# Side-chain swaps in a minibinder against CopZ

The target is the copper chaperone CopZ from Acholeplasma laidlawii.

Target sequence: MKHENLSVKGMTCASCVASVEKATAKLDGITNVNVNLTTEKLTFDYDMDKVSIEDVKKAVKAVGYEVLTETETADEHQLRKEQENITYF

Starting binder: PRRRRIRRLARRLVDAVSDVAERAEDLPYAAVNRLARRRARRVLRRSGFPRSPDVLVRRLAPLFNALVFFVREGIGEEEQREQVADELAEALMN

Here is the predicted structure of the unmutated complex.
Amino acid sequence: MKHENLSVKGMTCASCVASVEKATAKLDGITNVNVNLTTEKLTFDYDMDKVSIEDVKKAVKAVGYEVLTETETADEHQLRKEQENITYF
Amino acid sequence: PRRRRIRRLARRLVDAVSDVAERAEDLPYAAVNRLARRRARRVLRRSGFPRSPDVLVRRLAPLFNALVFFVREGIGEEEQREQVADELAEALMN
């Protein structure tokens, strides 16, 4: 099993956090799921043979959030969100 | 009296979005989330709430998305719906 720590921006409500945690935890091969609102991190352990990071990204996107790369800055995230706002609505 | 009106509106939103999620079991989440936003916009428009329905739907969409997920996955039915209603009411008061 491998440990992973992903940045997920924009989680501002308790139900939103809960939906991200539960969507991730439902994936086969995922354990120890936690979301920290202060750091904006989703952490979990995963079995590389059963599940991929792309599967996690899809689950997070289904509830309305996007996973950032570990190296993406706040400025880069904000610019991308502005471009994406047009396509959302 | 303002708080009670806002709480009633929040509950109507929960009921409307939950109904969409229950009826659209076979659709992808993206489609259900779009339908839920359309229904919520209609509820907000008919309520006469003194803010733009389009602005409110964008601001409240994360709560609608979470509610759709909870309903589709059968997670914590009344507890989660009550929590979403509380969060919606708080957002509407601000």

All structures and outcomes here are computed predictions, and none is a measurement.

## Round 1

The starting binder takes two swaps: serine 18 to alanine and tyrosine 29 to asparagine. Ser18 has no lasting target contact, while Tyr29 rests against target Ala62. In this binder, the pair is predicted to boost binding.

Asn29 hydrogen-bonds to the backbone of target Ala62, and binder Pro62 gains a backbone hydrogen bond to target Tyr65. Binder Ala18 stays out of contact, so Asn29 is the likelier contributor, though neither swap is tested alone. This variant becomes the working design.

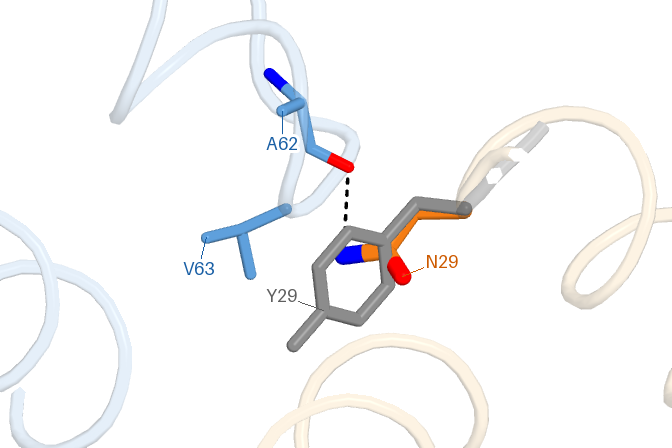
Tyrosine 29 to asparagine, with the old side chain gray, the new one orange, and target Ala62 and Val63 blue. Dashes in these pictures mark polar contacts in a single prediction; the description keeps to bonds found in a majority of the models.

## Round 2

The swaps are proline 62 to serine and phenylalanine 69 to isoleucine. Pro62 bonds through its backbone to target Tyr65, and Phe69 lies across target Ser19, Lys22, Ala23 and Val63. Predicted affinity falls sharply relative to the working design.

The variant has no reliable placement on the target. Isoleucine may cover that patch less well than a flat ring, or losing proline's rigidity may unsettle the backbone.

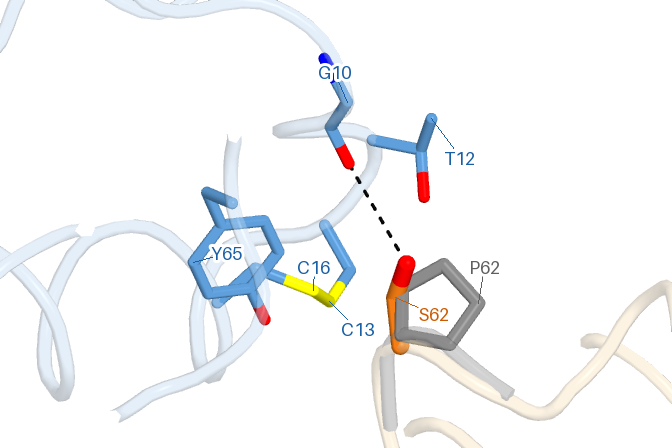
Proline 62 to serine, near target Cys13, Cys16 and Tyr65.

## Round 3

This round changes asparagine 29 to tyrosine and glutamine 83 to methionine. Asn29 bonds to the backbone of target Ala62, and Gln83 grazes target Ala14 and Ser15. Together the swaps are expected to make the design bind worse.

Tyr29 returns to packing on Ala62, and Met83 only brushes Ser15. The lost hydrogen bond is a plausible cause, although Met83 may contribute.

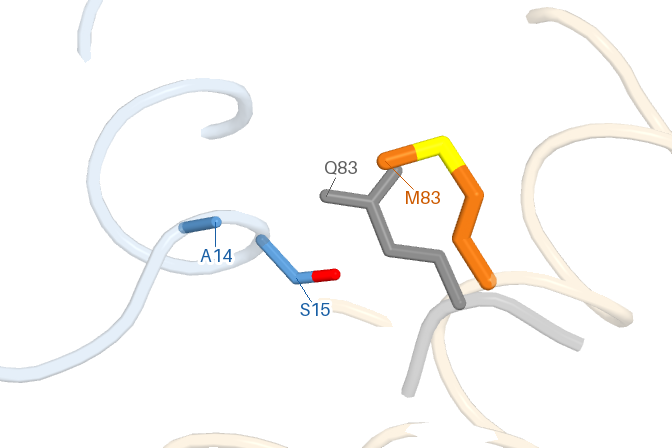
Glutamine 83 to methionine, beside target Ala14 and Ser15.

## Round 4

The swaps are isoleucine 75 to alanine and glutamate 87 to aspartate. Ile75, in a loop, leans on target Lys22. Glu87, in helix 4, packs against target Ala14 and Ser15 and hydrogen-bonds to both backbones and the serine side chain. According to the model, the pair likely diminishes binding greatly.

No dependable complex emerges. Aspartate keeps the charge but is one carbon shorter and may not reach those partners, while alanine offers Lys22 little surface.

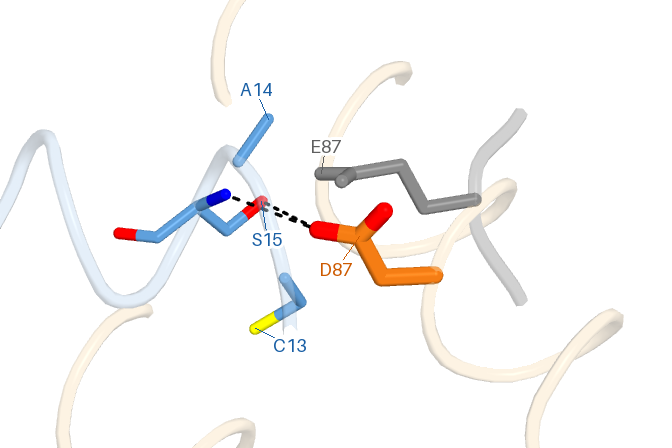
Glutamate 87 to aspartate, beside target Cys13, Ala14 and Ser15.

## Round 5

The single swap is alanine 89 to valine, at a helix 4 position with no persistent target contact. In this variant, the modelled bond with the target is about as strong as in the working design.

Val89 also stays off the interface, which probably explains the result. Ala89 is retained.

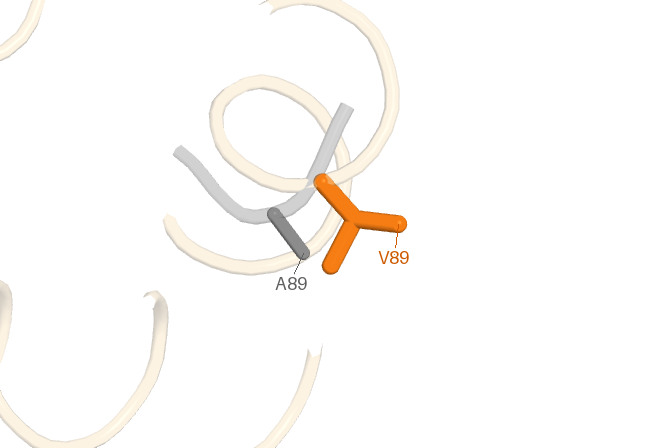
Alanine 89 to valine, with no target residue near enough to draw.

## Round 6

Helix 3 takes asparagine 65 to aspartate and phenylalanine 70 to arginine. Asn65 hydrogen-bonds to the backbone of target Gly64, and Phe70 covers target Ser15, Ala18, Ser19 and Lys22. The resulting binder is predicted to grip far less firmly than the working design.

Its bound position is uncertain. Aspartate lacks asparagine's side-chain hydrogen-bond donor, and arginine would bring positive charge near Lys22, so either could be responsible.

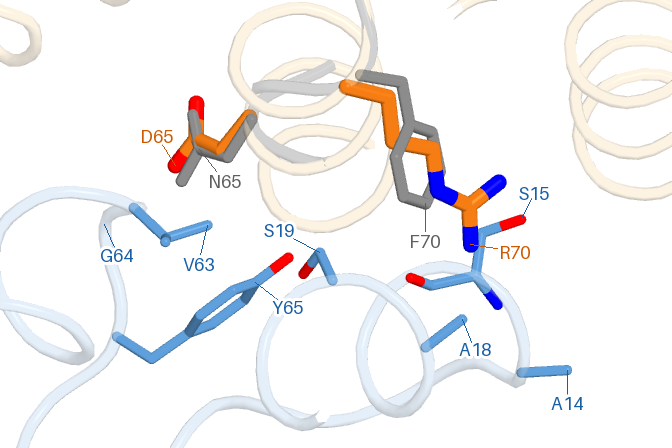
Phenylalanine 70 to arginine and asparagine 65 to aspartate, overlaid on the earlier pose near target Ser15, Ala18, Ser19 and Gly64.

## Round 7

The swap is glutamate 73 to tryptophan. Glu73, in helix 3, lies against target Lys26 and forms a salt bridge with it. In this binder, the change greatly reduces predicted binding.

The model cannot place the variant with confidence. Tryptophan cannot pair with lysine's charge, and its bulk may also fit poorly.

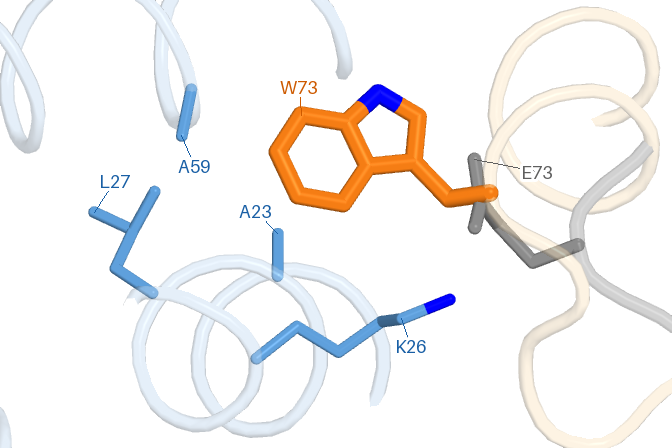
Glutamate 73 to tryptophan, near target Ala23, Lys26, Leu27 and Ala59.

## Round 8

Glutamate 73 to tryptophan now comes with glutamine 83 to leucine. Glu73 pairs with target Lys26, and Gln83 skims target Ala14 and Ser15. Computed affinity drops far below that of the working design.

Again there is no trustworthy complex. The tryptophan alone produces a similar loss, so it is the probable cause.

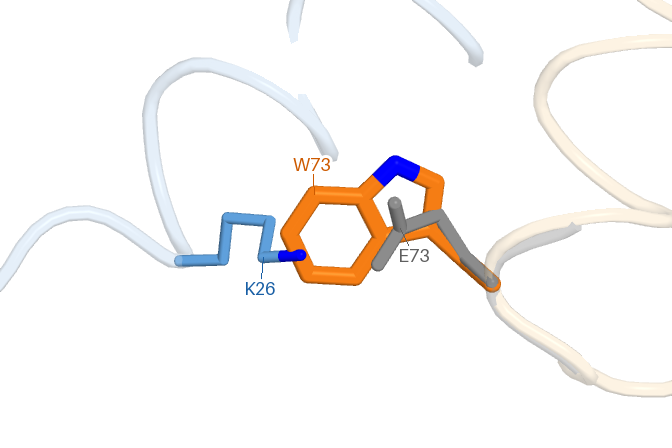
Glutamate 73 to tryptophan, overlaid on the earlier pose beside target Lys26.

## Round 9

The swap is leucine 63 to valine, where helix 3 meets target Cys13. It is predicted to make the design bind better.

Val63 keeps that contact, and binder Glu87 now also touches Cys13. The binder may sit a little differently, though the contacts do not establish why this helps. Val63 joins the working design.

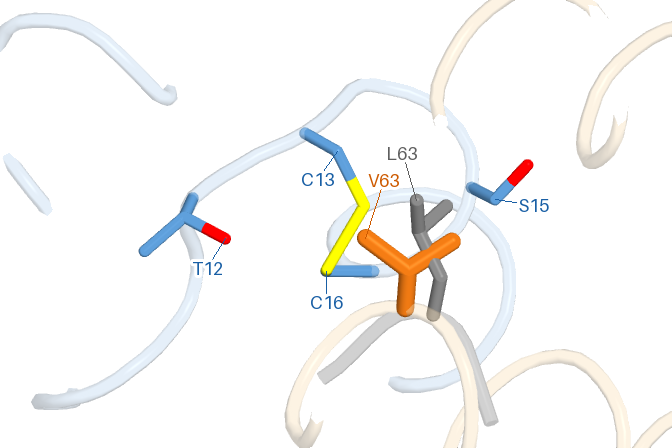
Leucine 63 to valine, near target Thr12, Cys13, Ser15 and Cys16.

## Round 10

Helix 4 takes glutamine 80 to alanine. Gln80 makes only glancing contact with target Lys22. According to the model, the swap likely has little effect on binding.

Ala80 has no regular partner, and binder Phe70 loses its contact with target Ser15. Both contacts appear dispensable here. The working design keeps Gln80.

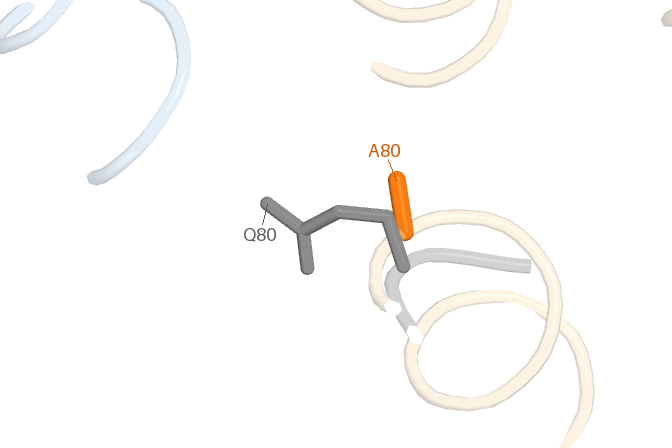
Glutamine 80 to alanine, with the old binder overlaid on the new pose and no target residue near enough to draw.

## Round 11

The swaps are proline 62 to glutamate and glutamine 80 to threonine. Pro62 makes the backbone bond to target Tyr65, and Gln80 brushes target Lys22. In this variant, the predicted association is much weaker than in the working design.

No clear binding arrangement is found. Since position 80 tolerates alanine, suspicion falls on losing the proline, which may hold the backbone in a suitable shape.

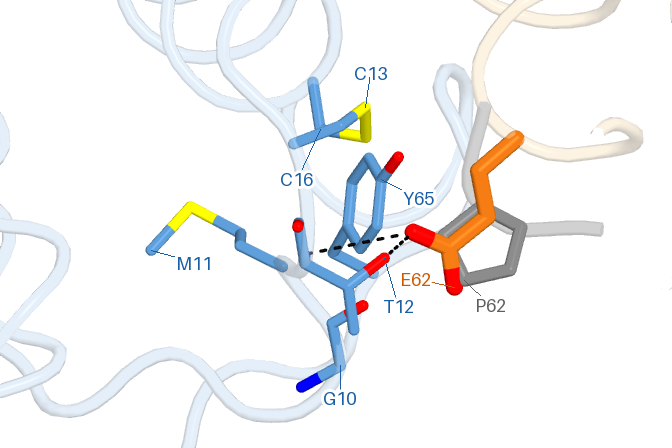
Proline 62 to glutamate, near target Met11, Cys13, Cys16 and Tyr65.

## Round 12

This round changes valine 63 to methionine and glutamate 82 to arginine. Val63 touches target Cys13, while Glu82, in helix 4, has no stable target contact. The pair yields a binder expected to grip more firmly than the working design.

Met63 still meets Cys13 and Arg82 finds no partner, so the contacts leave the gain unexplained. Both swaps are carried forward.

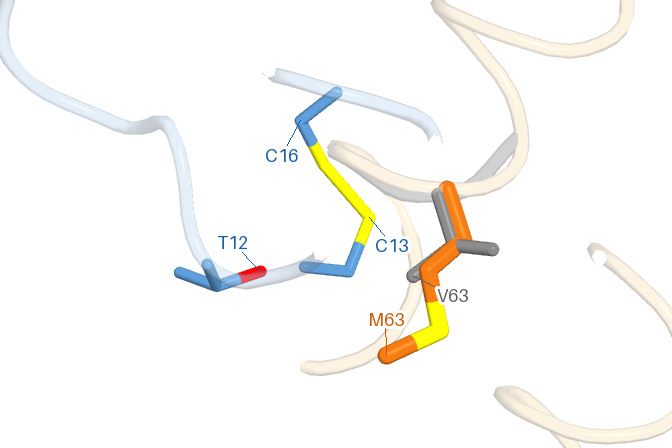
Valine 63 to methionine, beside target Thr12, Cys13 and Cys16.

## Round 13

The swaps are asparagine 29 to methionine and methionine 63 to tryptophan. Asn29 bonds to the backbone of target Ala62, and Met63 rests on target Cys13. In this binder, the pair sharply reduces modelled binding.

Both new residues pack against those same partners, but the Ala62 hydrogen bond is gone. Binder Glu87 also loses its Cys13 contact and its bond to the backbone of target Ala14. Losing the Asn29 amide, crowding by tryptophan, or both may account for the drop.

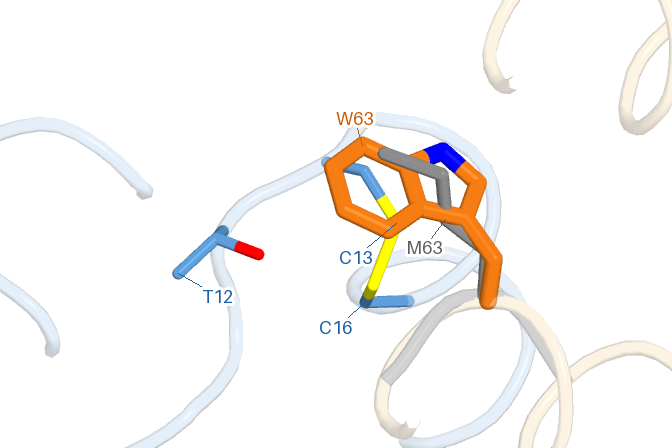
Methionine 63 to tryptophan, beside target Thr12, Cys13 and Cys16.

## Round 14

Helix 3 takes phenylalanine 69 to glutamine and glutamate 73 to leucine. Phe69 spans target Ser19, Lys22, Ala23 and Val63, and Glu73 pairs with target Lys26. Predicted affinity decreases steeply relative to the working design.

Gln69 reaches only Ser19 and Val63, and Leu73 touches Lys26 without a salt bridge. Thinner packing and the missing charge pair could each contribute.

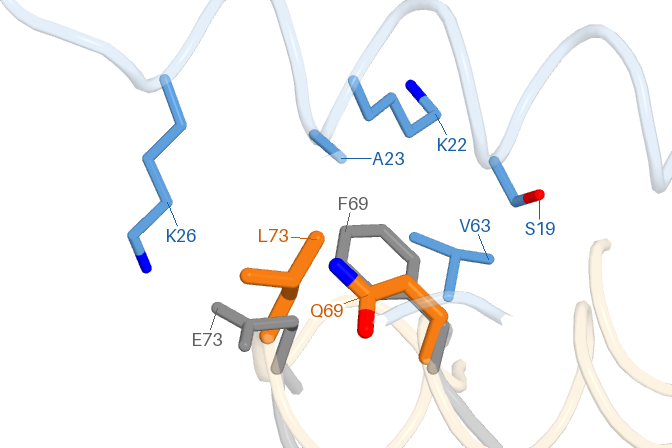
Phenylalanine 69 to glutamine and glutamate 73 to leucine, against target Ser19, Lys22, Ala23, Lys26 and Val63.

## Round 15

The swaps are asparagine 65 to serine and glutamate 87 to arginine. Asn65 bonds to the backbone of target Gly64, while Glu87 touches target Cys13 and hydrogen-bonds to target Ala14 and Ser15. The pair is predicted to make the design bind far worse.

The model settles on no convincing complex. Ala14 and Ser15 begin a target helix, where exposed backbone NH groups should suit a carboxylate much better than arginine. Serine may also be too short to reach Gly64.

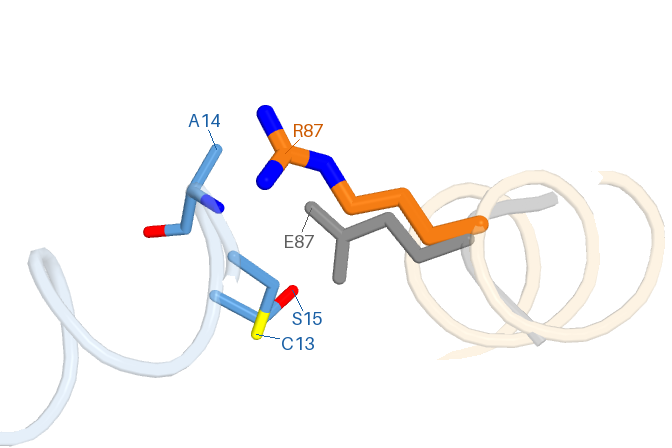
Glutamate 87 to arginine, overlaid on the earlier pose beside target Cys13, Ala14 and Ser15.

## Round 16

This round changes methionine 63 to histidine and glutamine 83 to leucine. Met63 contacts target Cys13, and Gln83 grazes target Ala14 and Ser15. According to the model, the pair likely leaves binding about the same.

His63 keeps the Cys13 contact, and Leu83 has no steady partner. Binder Glu87 loses the same two contacts as in round 13, suggesting that they alone do not explain that earlier drop. Neither swap is kept.

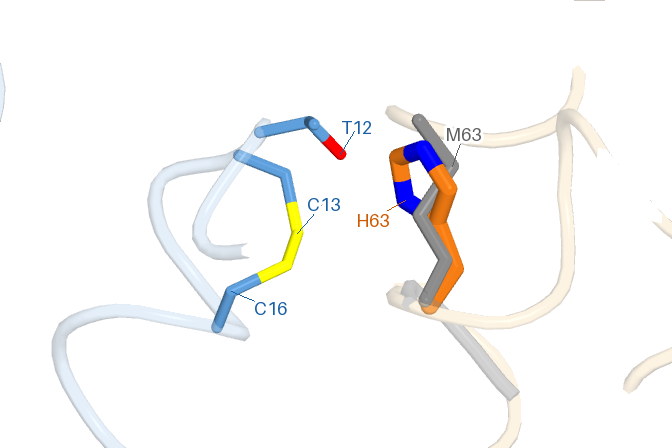
Methionine 63 to histidine, beside target Thr12, Cys13 and Cys16.

## What CopZ wants from a binder

The best design comes from round 12 and is predicted to bind far better than the starting binder. It carries serine 18 to alanine, tyrosine 29 to asparagine, leucine 63 to methionine and glutamate 82 to arginine.

Final binder: PRRRRIRRLARRLVDAVADVAERAEDLPNAAVNRLARRRARRVLRRSGFPRSPDVLVRRLAPMFNALVFFVREGIGEEEQRRQVADELAEALMN

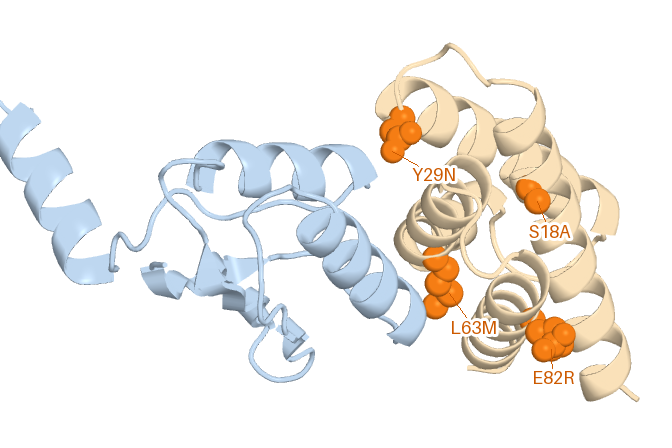
The final complex, with the target pale blue, the binder pale orange and the changed side chains as orange spheres.

The predictions favor an aromatic center, with binder Phe69 and Phe70 against the target helix from Ser15 to Ala23, flanked by binder Ala66 and Ile75. They also favor two binder glutamates: Glu73 paired with target Lys26, and Glu87 capping that helix's start. Of these positions, only 73 is tested alone.

Hydrogen bonds complete the modelled interface. Binder Asn29, Asn33 and Asn65 reach the backbones of target Ala62, Val63 and Gly64, respectively, and the backbone of binder Pro62 bonds to target Tyr65. Against target Cys13, binder position 63 does better with valine than leucine, and accepts methionine or histidine in paired swaps. Binder positions 80, 83 and 89 appear more permissive than the core.

The predictions disfavor tryptophan at 73. With less certainty, because the swaps come in pairs, they also disfavor replacing Pro62, Asn65, Ile75 or either phenylalanine, shortening Glu87 or reversing its charge, and placing a large hydrophobic residue at 29 or tryptophan at 63.